Mutating a nanobody against a LURP-one-related protein

The target is a LURP-one-related family protein from Carnobacteriaceae: MKLYIKEKRFSWRDQLIVRNEKDETVYTVKSERVSIGNKVHVYNQTNEIIVSIEEKKIGFSPKYVIYQQNEKIAEVKREKNLFGPDYDIEKINWKIKGNVEKDDYEIKEGFTEVASFKKKWFSYGDTFVLETKDENDAPLALGIVIAIWCLQIDEQDET

The starting nanobody, numbered sequentially along its chain rather than by an antibody scheme: EVQLVESGGGLVQPGGSLRLSCTASGMDVSRAFMGWYRQAPGNQRELAATIFSSGSTIYADSVKGRFTISRDKNTVYLQMNSLKPEDTAVYYCHLYTVSSYGNYSNYWGQGTQVTVSS

Every structure and every verdict on binding here comes from computation, not measurement.

1. Asn103, in the nanobody's CDR3, hydrogen-bonds to target Asn44. What does N103S do? Result: It is expected to hurt, so the starting design remains the parent. Serine only grazes Asn44, probably because it is too short to keep the bond. The backbone of binder Gly102 switches its hydrogen bond from target Tyr27 to Asn44.

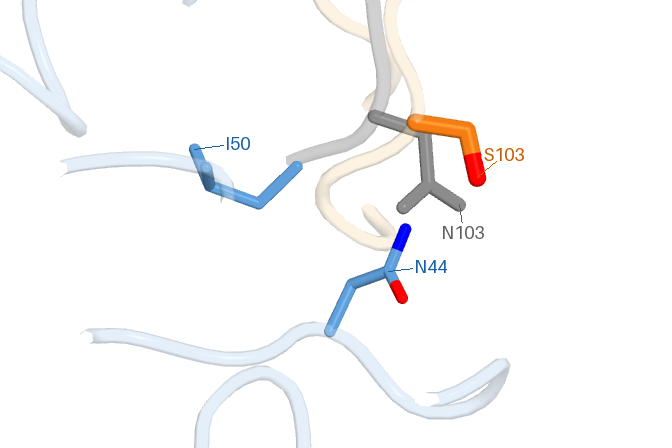
N103S beside target Asn44 and Ile50, with the old side chain gray, the new one orange and target residues blue. Here and below, any dashes link polar atoms that lie close in one sampled model; the text counts only contacts that most of the models share.

2. Ser99 in CDR3 just brushes target Met1 and Glu135. Does the negative charge of S99D matter here? Result: The mutation is predicted to be harmless, but the parent stays. Aspartate makes the same faint contacts, apparently too distant for Glu135 to repel it much.

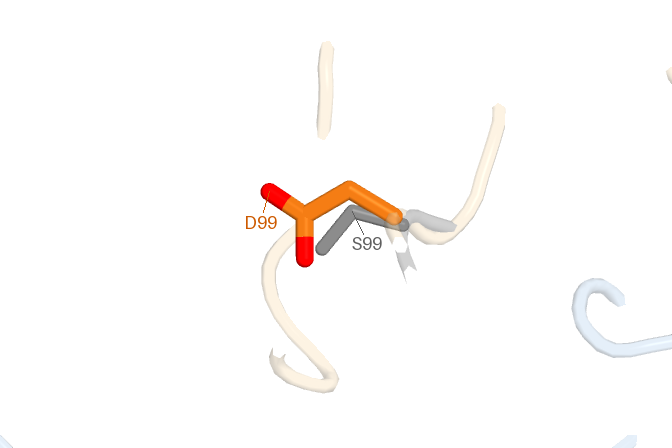
S99D, with no target residue close enough to be drawn.

3. Ile58 in CDR2 rests on target Ile73. Tyr104 in CDR3 lies against target Ile50, Gln68, Gln69 and Pro139 and hydrogen-bonds to the Ile50 backbone. How do I58N and Y104I fare together? Result: A large predicted loss, and neither is kept. The nanobody shifts: Asn58 meets target Glu71 and bonds to the Lys72 backbone, while Ile104 contacts target Glu48 and Ile50. Binder Arg31 and Phe33 lose their original contacts with target Asn136. A polar amide may suit Ile73 poorly, though either mutation could be responsible.

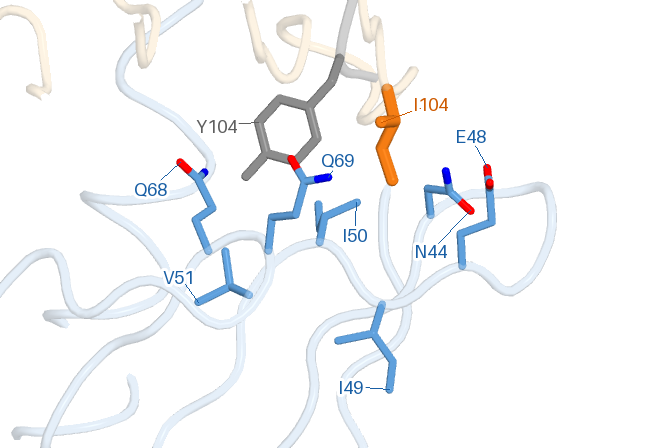
Y104I among target residues including Glu48, Ile50, Gln68 and Gln69.

4. Phe33 in CDR1 leans on target Asn136, and Ser56 in CDR2 hydrogen-bonds to the backbone of target Asn93. What follows from F33S with S56Q? Result: The pair is expected to hurt badly and is dropped. The mutant cannot be placed reliably on the target. Serine offers far less surface than a ring, and glutamine may be too long for the backbone bond, but their effects cannot be separated.

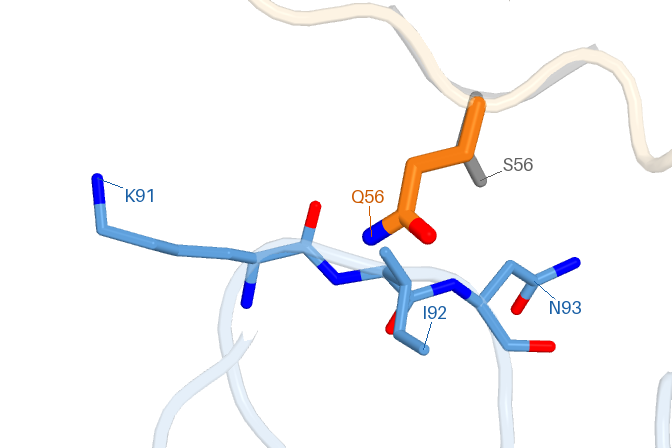
S56Q laid onto the parent's pose, near target Lys91, Ile92 and Asn93.

5. Arg31 in CDR1 forms salt bridges with target Asp134 and Asp137, and its backbone bonds to Asn136. Phe52 in CDR2 sits against target Ile73, Ile92 and Leu140. What about R31S plus F52L? Result: This mutant is predicted to be very harmful, and the parent stands. Its placement is uncertain. Leucine preserves hydrophobic character, whereas serine gives up a positive charge facing acidic residues, making R31S the likelier, though unproven, cause.

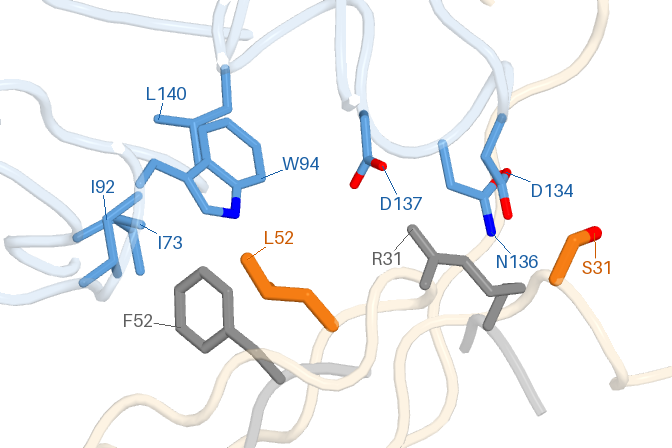
R31S and F52L, with target Asp134, Asn136, Asp137, Ile73, Ile92 and Leu140.

6. Tyr104 contacts the target around Ile50 and Gln69, and Asn106, also in CDR3, hydrogen-bonds to Gln69. How does Y104L with N106M compare? Result: The predicted loss is large, so both are discarded. No dependable complex emerges. Methionine cannot reproduce the amide's hydrogen bond, which may matter, but leucine could also be at fault.

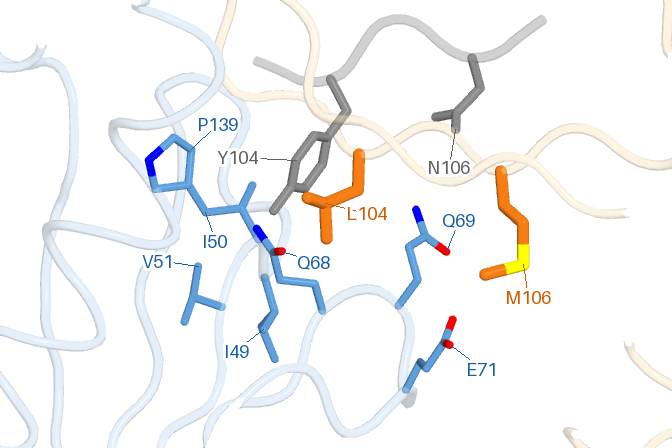
Y104L and N106M near target Ile50, Gln68, Gln69 and Pro139.

7. Arg31 pairs with target Asp134 and Asp137, while Ser54 in CDR2 hydrogen-bonds to target Glu109. What happens with R31H and S54N? Result: They are expected to hurt severely and are not retained. The model finds no convincing way to seat the mutant. Histidine is shorter than arginine and mostly uncharged. A second setback involving Arg31 hints that it matters, although it is never changed alone.

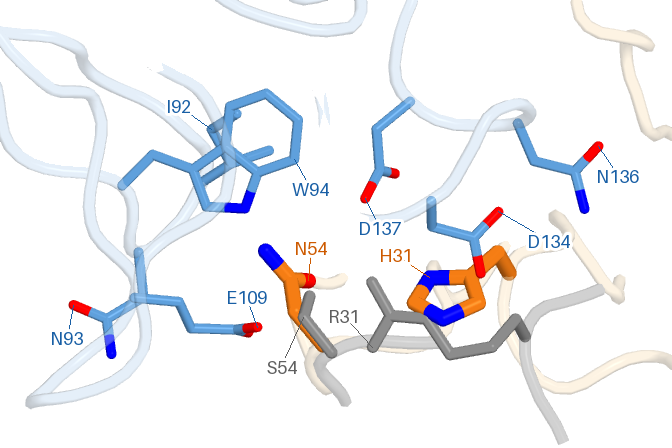
R31H and S54N, with target Asp134, Asp137, Trp94 and Glu109.

8. Thr97 in CDR3 has only glancing contact with target Asn136. What is the effect of T97G? Result: A large predicted loss leaves the parent in place. The binding geometry becomes uncertain, which so faint a contact does not explain. Glycine may loosen the loop beside binder Val98, which sits against the target's Glu135, Asn136 and Pro139.

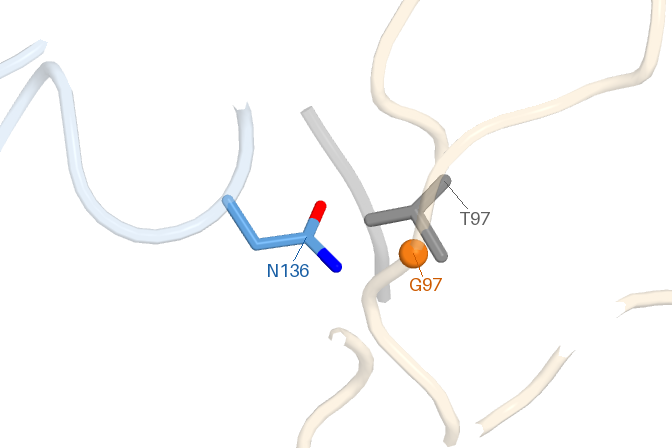
T97G laid onto the parent's pose, beside target Asn136.

9. Ser56 bonds to the backbone of target Asn93, and Tyr96 in CDR3 lies against target Gln69. Where do S56G and Y96I lead? Result: The combination is predicted to be very harmful and is set aside. There is no trustworthy complex to inspect. Losing either the serine hydroxyl or the broad tyrosine ring could account for this.

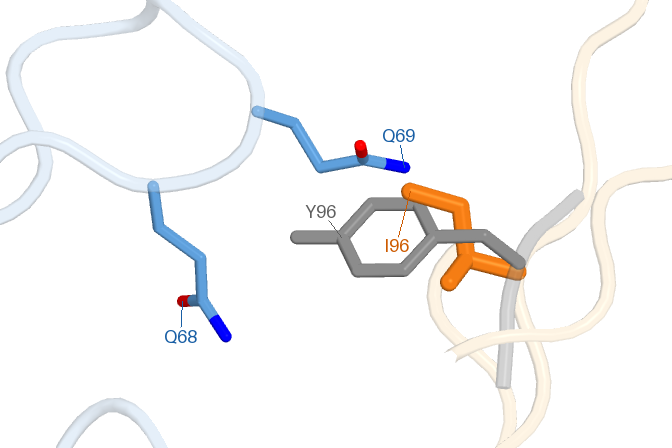
Y96I laid onto the parent's pose, near target Gln68 and Gln69.

10. Phe52 touches target Ile73, Ile92 and Leu140, and Ile58 also touches Ile73. What comes of F52L with I58V? Result: A predicted gain, and this mutant becomes the parent. Leu52 nestles against target Ile92 and Trp94, while Val58 keeps Ile73. Binder Tyr37 gains contact with target Glu71, and the backbone of binder Tyr59 bonds to target Lys91, although binder Asn103 and Tyr104 lose their hydrogen bonds. Smaller hydrophobic side chains may let this face settle better, but neither mutation earns sole credit. Leucine's acceptability here strengthens the suspicion against R31S in mutant 5.

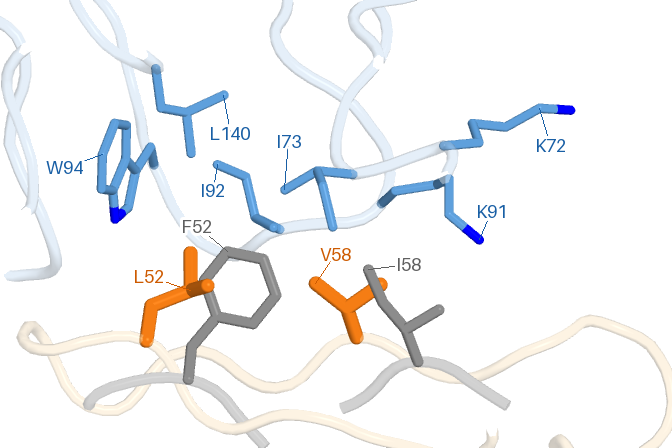
F52L and I58V near target Ile73, Lys91, Ile92, Trp94 and Leu140.

11. In the new parent, Tyr104 rests against target Glu48, Ile50 and Gln69. What does Y104A do? Result: It is expected to help and is carried forward. Alanine only skims Ile50 and Gln69. Binder Asn103 recovers its hydrogen bond to target Asn44, while binder Tyr96 loses one to target Gln68. Removing bulk may let CDR3 sit more comfortably. That would fit the losses with isoleucine and leucine here, though both came with other mutations.

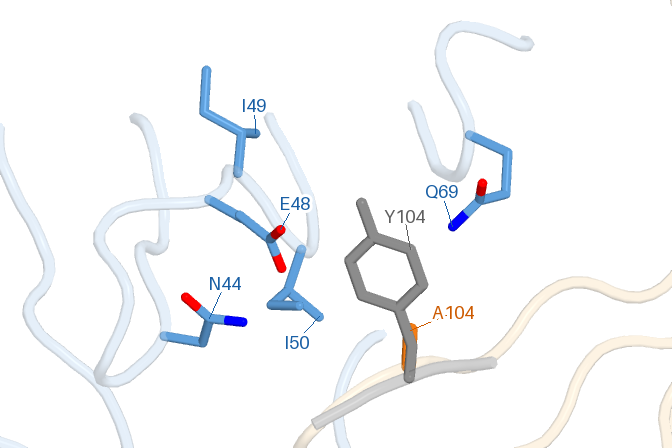
Y104A near target Asn44, Glu48, Ile50 and Gln69.

12. Ser99 still brushes target Met1 and Glu135. How does S99D behave in this parent? Result: Again the prediction is essentially unchanged, and serine stays. Aspartate remains at the margin of the interface, where its charge seems to count for little.

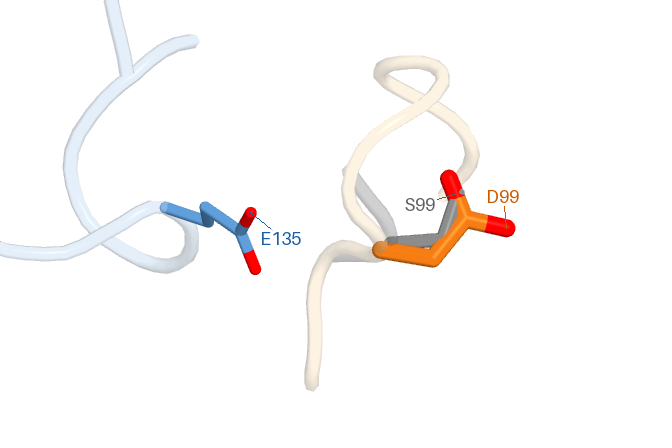
S99D beside target Glu135.

13. Leu52 contacts target Ile92 and Trp94, while Ser99 lies at the fringe near target Met1 and Glu135. What of L52Y with S99T? Result: The pair is expected to hurt greatly, so neither is adopted. The mutant's position on the target is unresolved. Since position 99 tolerates aspartate, suspicion falls on tyrosine, which brings bulk and a polar hydroxyl to a hydrophobic patch. A role for the branched threonine cannot be excluded.

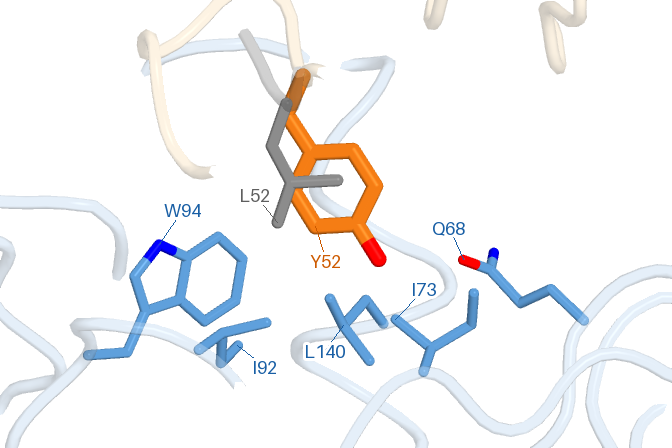
L52Y among target Gln68, Ile73, Ile92, Trp94 and Leu140.

14. Gly102 in CDR3 hydrogen-bonds through its backbone to target Tyr27. What changes with G102D? Result: The mutation is predicted to be very harmful, and glycine stays. No reliable arrangement of the complex is found. The loop may need a backbone shape that favors glycine, or there may be no room for a charged side chain.

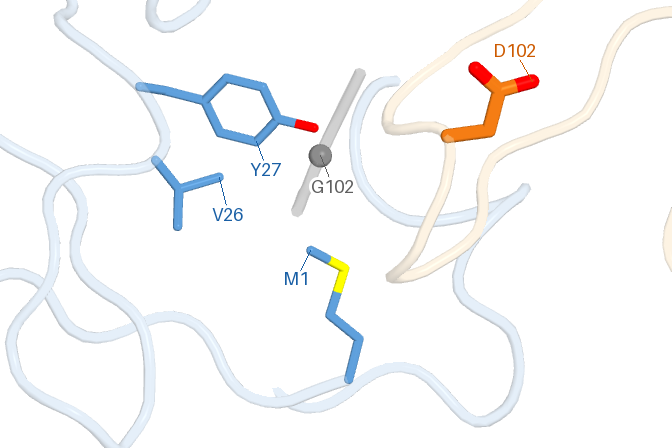
G102D laid onto the parent's pose, near target Met1, Val26 and Tyr27.

15. Ser54 now hydrogen-bonds to target Trp94 and Glu109 and rests against Trp94. Tyr101 in CDR3 grazes target Met1, Glu24, Val26 and Gln45. How do S54L and Y101N fare? Result: Together they are predicted to be helpful, giving a new parent. Leu54 lies against target Glu109 and Thr112, while Asn101 only brushes Met1 and Val26. Binder Arg31 loses its salt bridge to target Asp134. Leucine's added nonpolar surface may outweigh the lost polar bonds, but the benefit could also come from removing a little-used tyrosine.

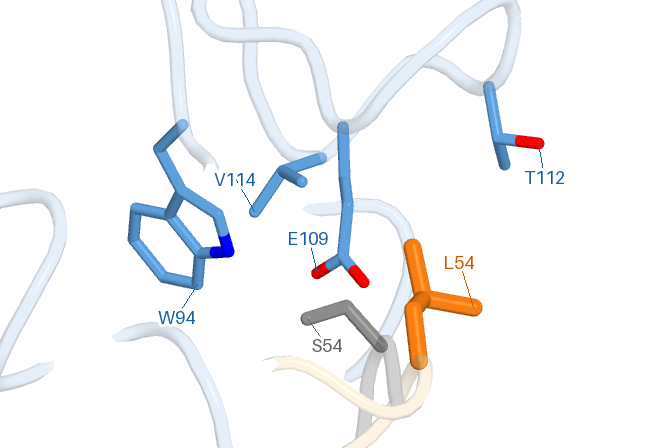
S54L near target Trp94, Glu109, Thr112 and Val114.

16. Ser100 in CDR3 makes faint contact with target Met1 and Glu135. Does S100N make a difference? Result: It is predicted to be neutral and is not kept. Asparagine touches the same residues just as lightly, suggesting another peripheral position.

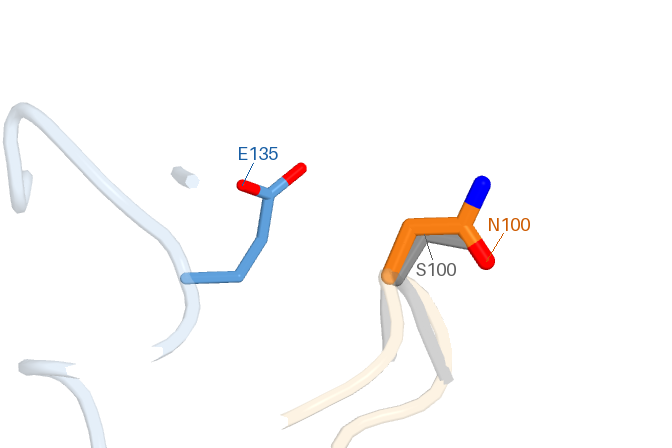
S100N beside target Glu135.

The best design is mutant 15, which carries F52L, S54L, I58V, Y101N and Y104A. It shows a large predicted gain over the start and has a confidently modelled interface.

Its sequence is: EVQLVESGGGLVQPGGSLRLSCTASGMDVSRAFMGWYRQAPGNQRELAATILSLGSTVYADSVKGRFTISRDKNTVYLQMNSLKPEDTAVYYCHLYTVSSNGNASNYWGQGTQVTVSS

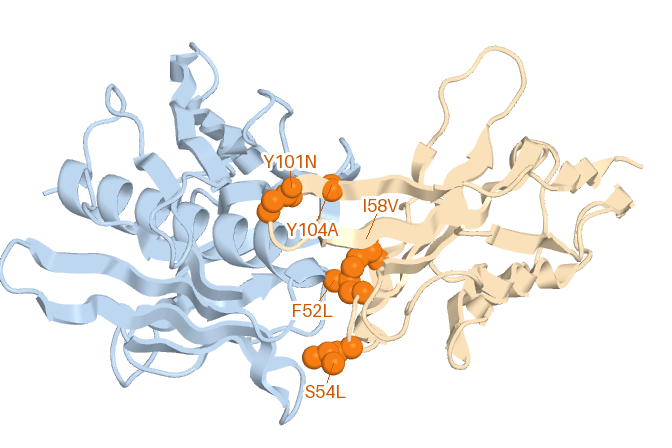
The final complex, with the target pale blue, the nanobody pale orange and side chains that differ from the start as orange spheres.

What does this target want from a binder? The predictions favor modest hydrophobic side chains in CDR2: Leu52 against target Ile92, Val58 against target Ile73, and Leu54 against target Glu109 and Thr112. Binder Ser56 adds a hydrogen bond to the target's Asn93 backbone, and binder Ser53 one to target Asp137. Framework residues Tyr37 and Leu47 cover target Glu71.

Around the target helix containing Asn136, the modelled interface relies on binder Arg31, Phe33 and Val98, with the backbones of Arg31 and Val98 bonding to Asn136. Arginine appears worth keeping even though its salt bridges do not persist. Elsewhere in CDR3, the predictions favor Thr97, Gly102 for its backbone bond to target Tyr27, an amide at 103 to reach target Asn44, and small alanine at 104. Binder Tyr96 and Asn106 hold target Gln69. Positions 99 and 100 accept the small polar substitutions tried alone, without predicted benefit.

The clearest things to avoid are glycine at 97, aspartate at 102 and serine at 103, each predicted to hurt by itself. Tyrosine at 52, asparagine at 58, isoleucine or leucine at 104, and replacements at 31, 33, 56, 96 and 106 also look risky, though that evidence comes only from paired mutations.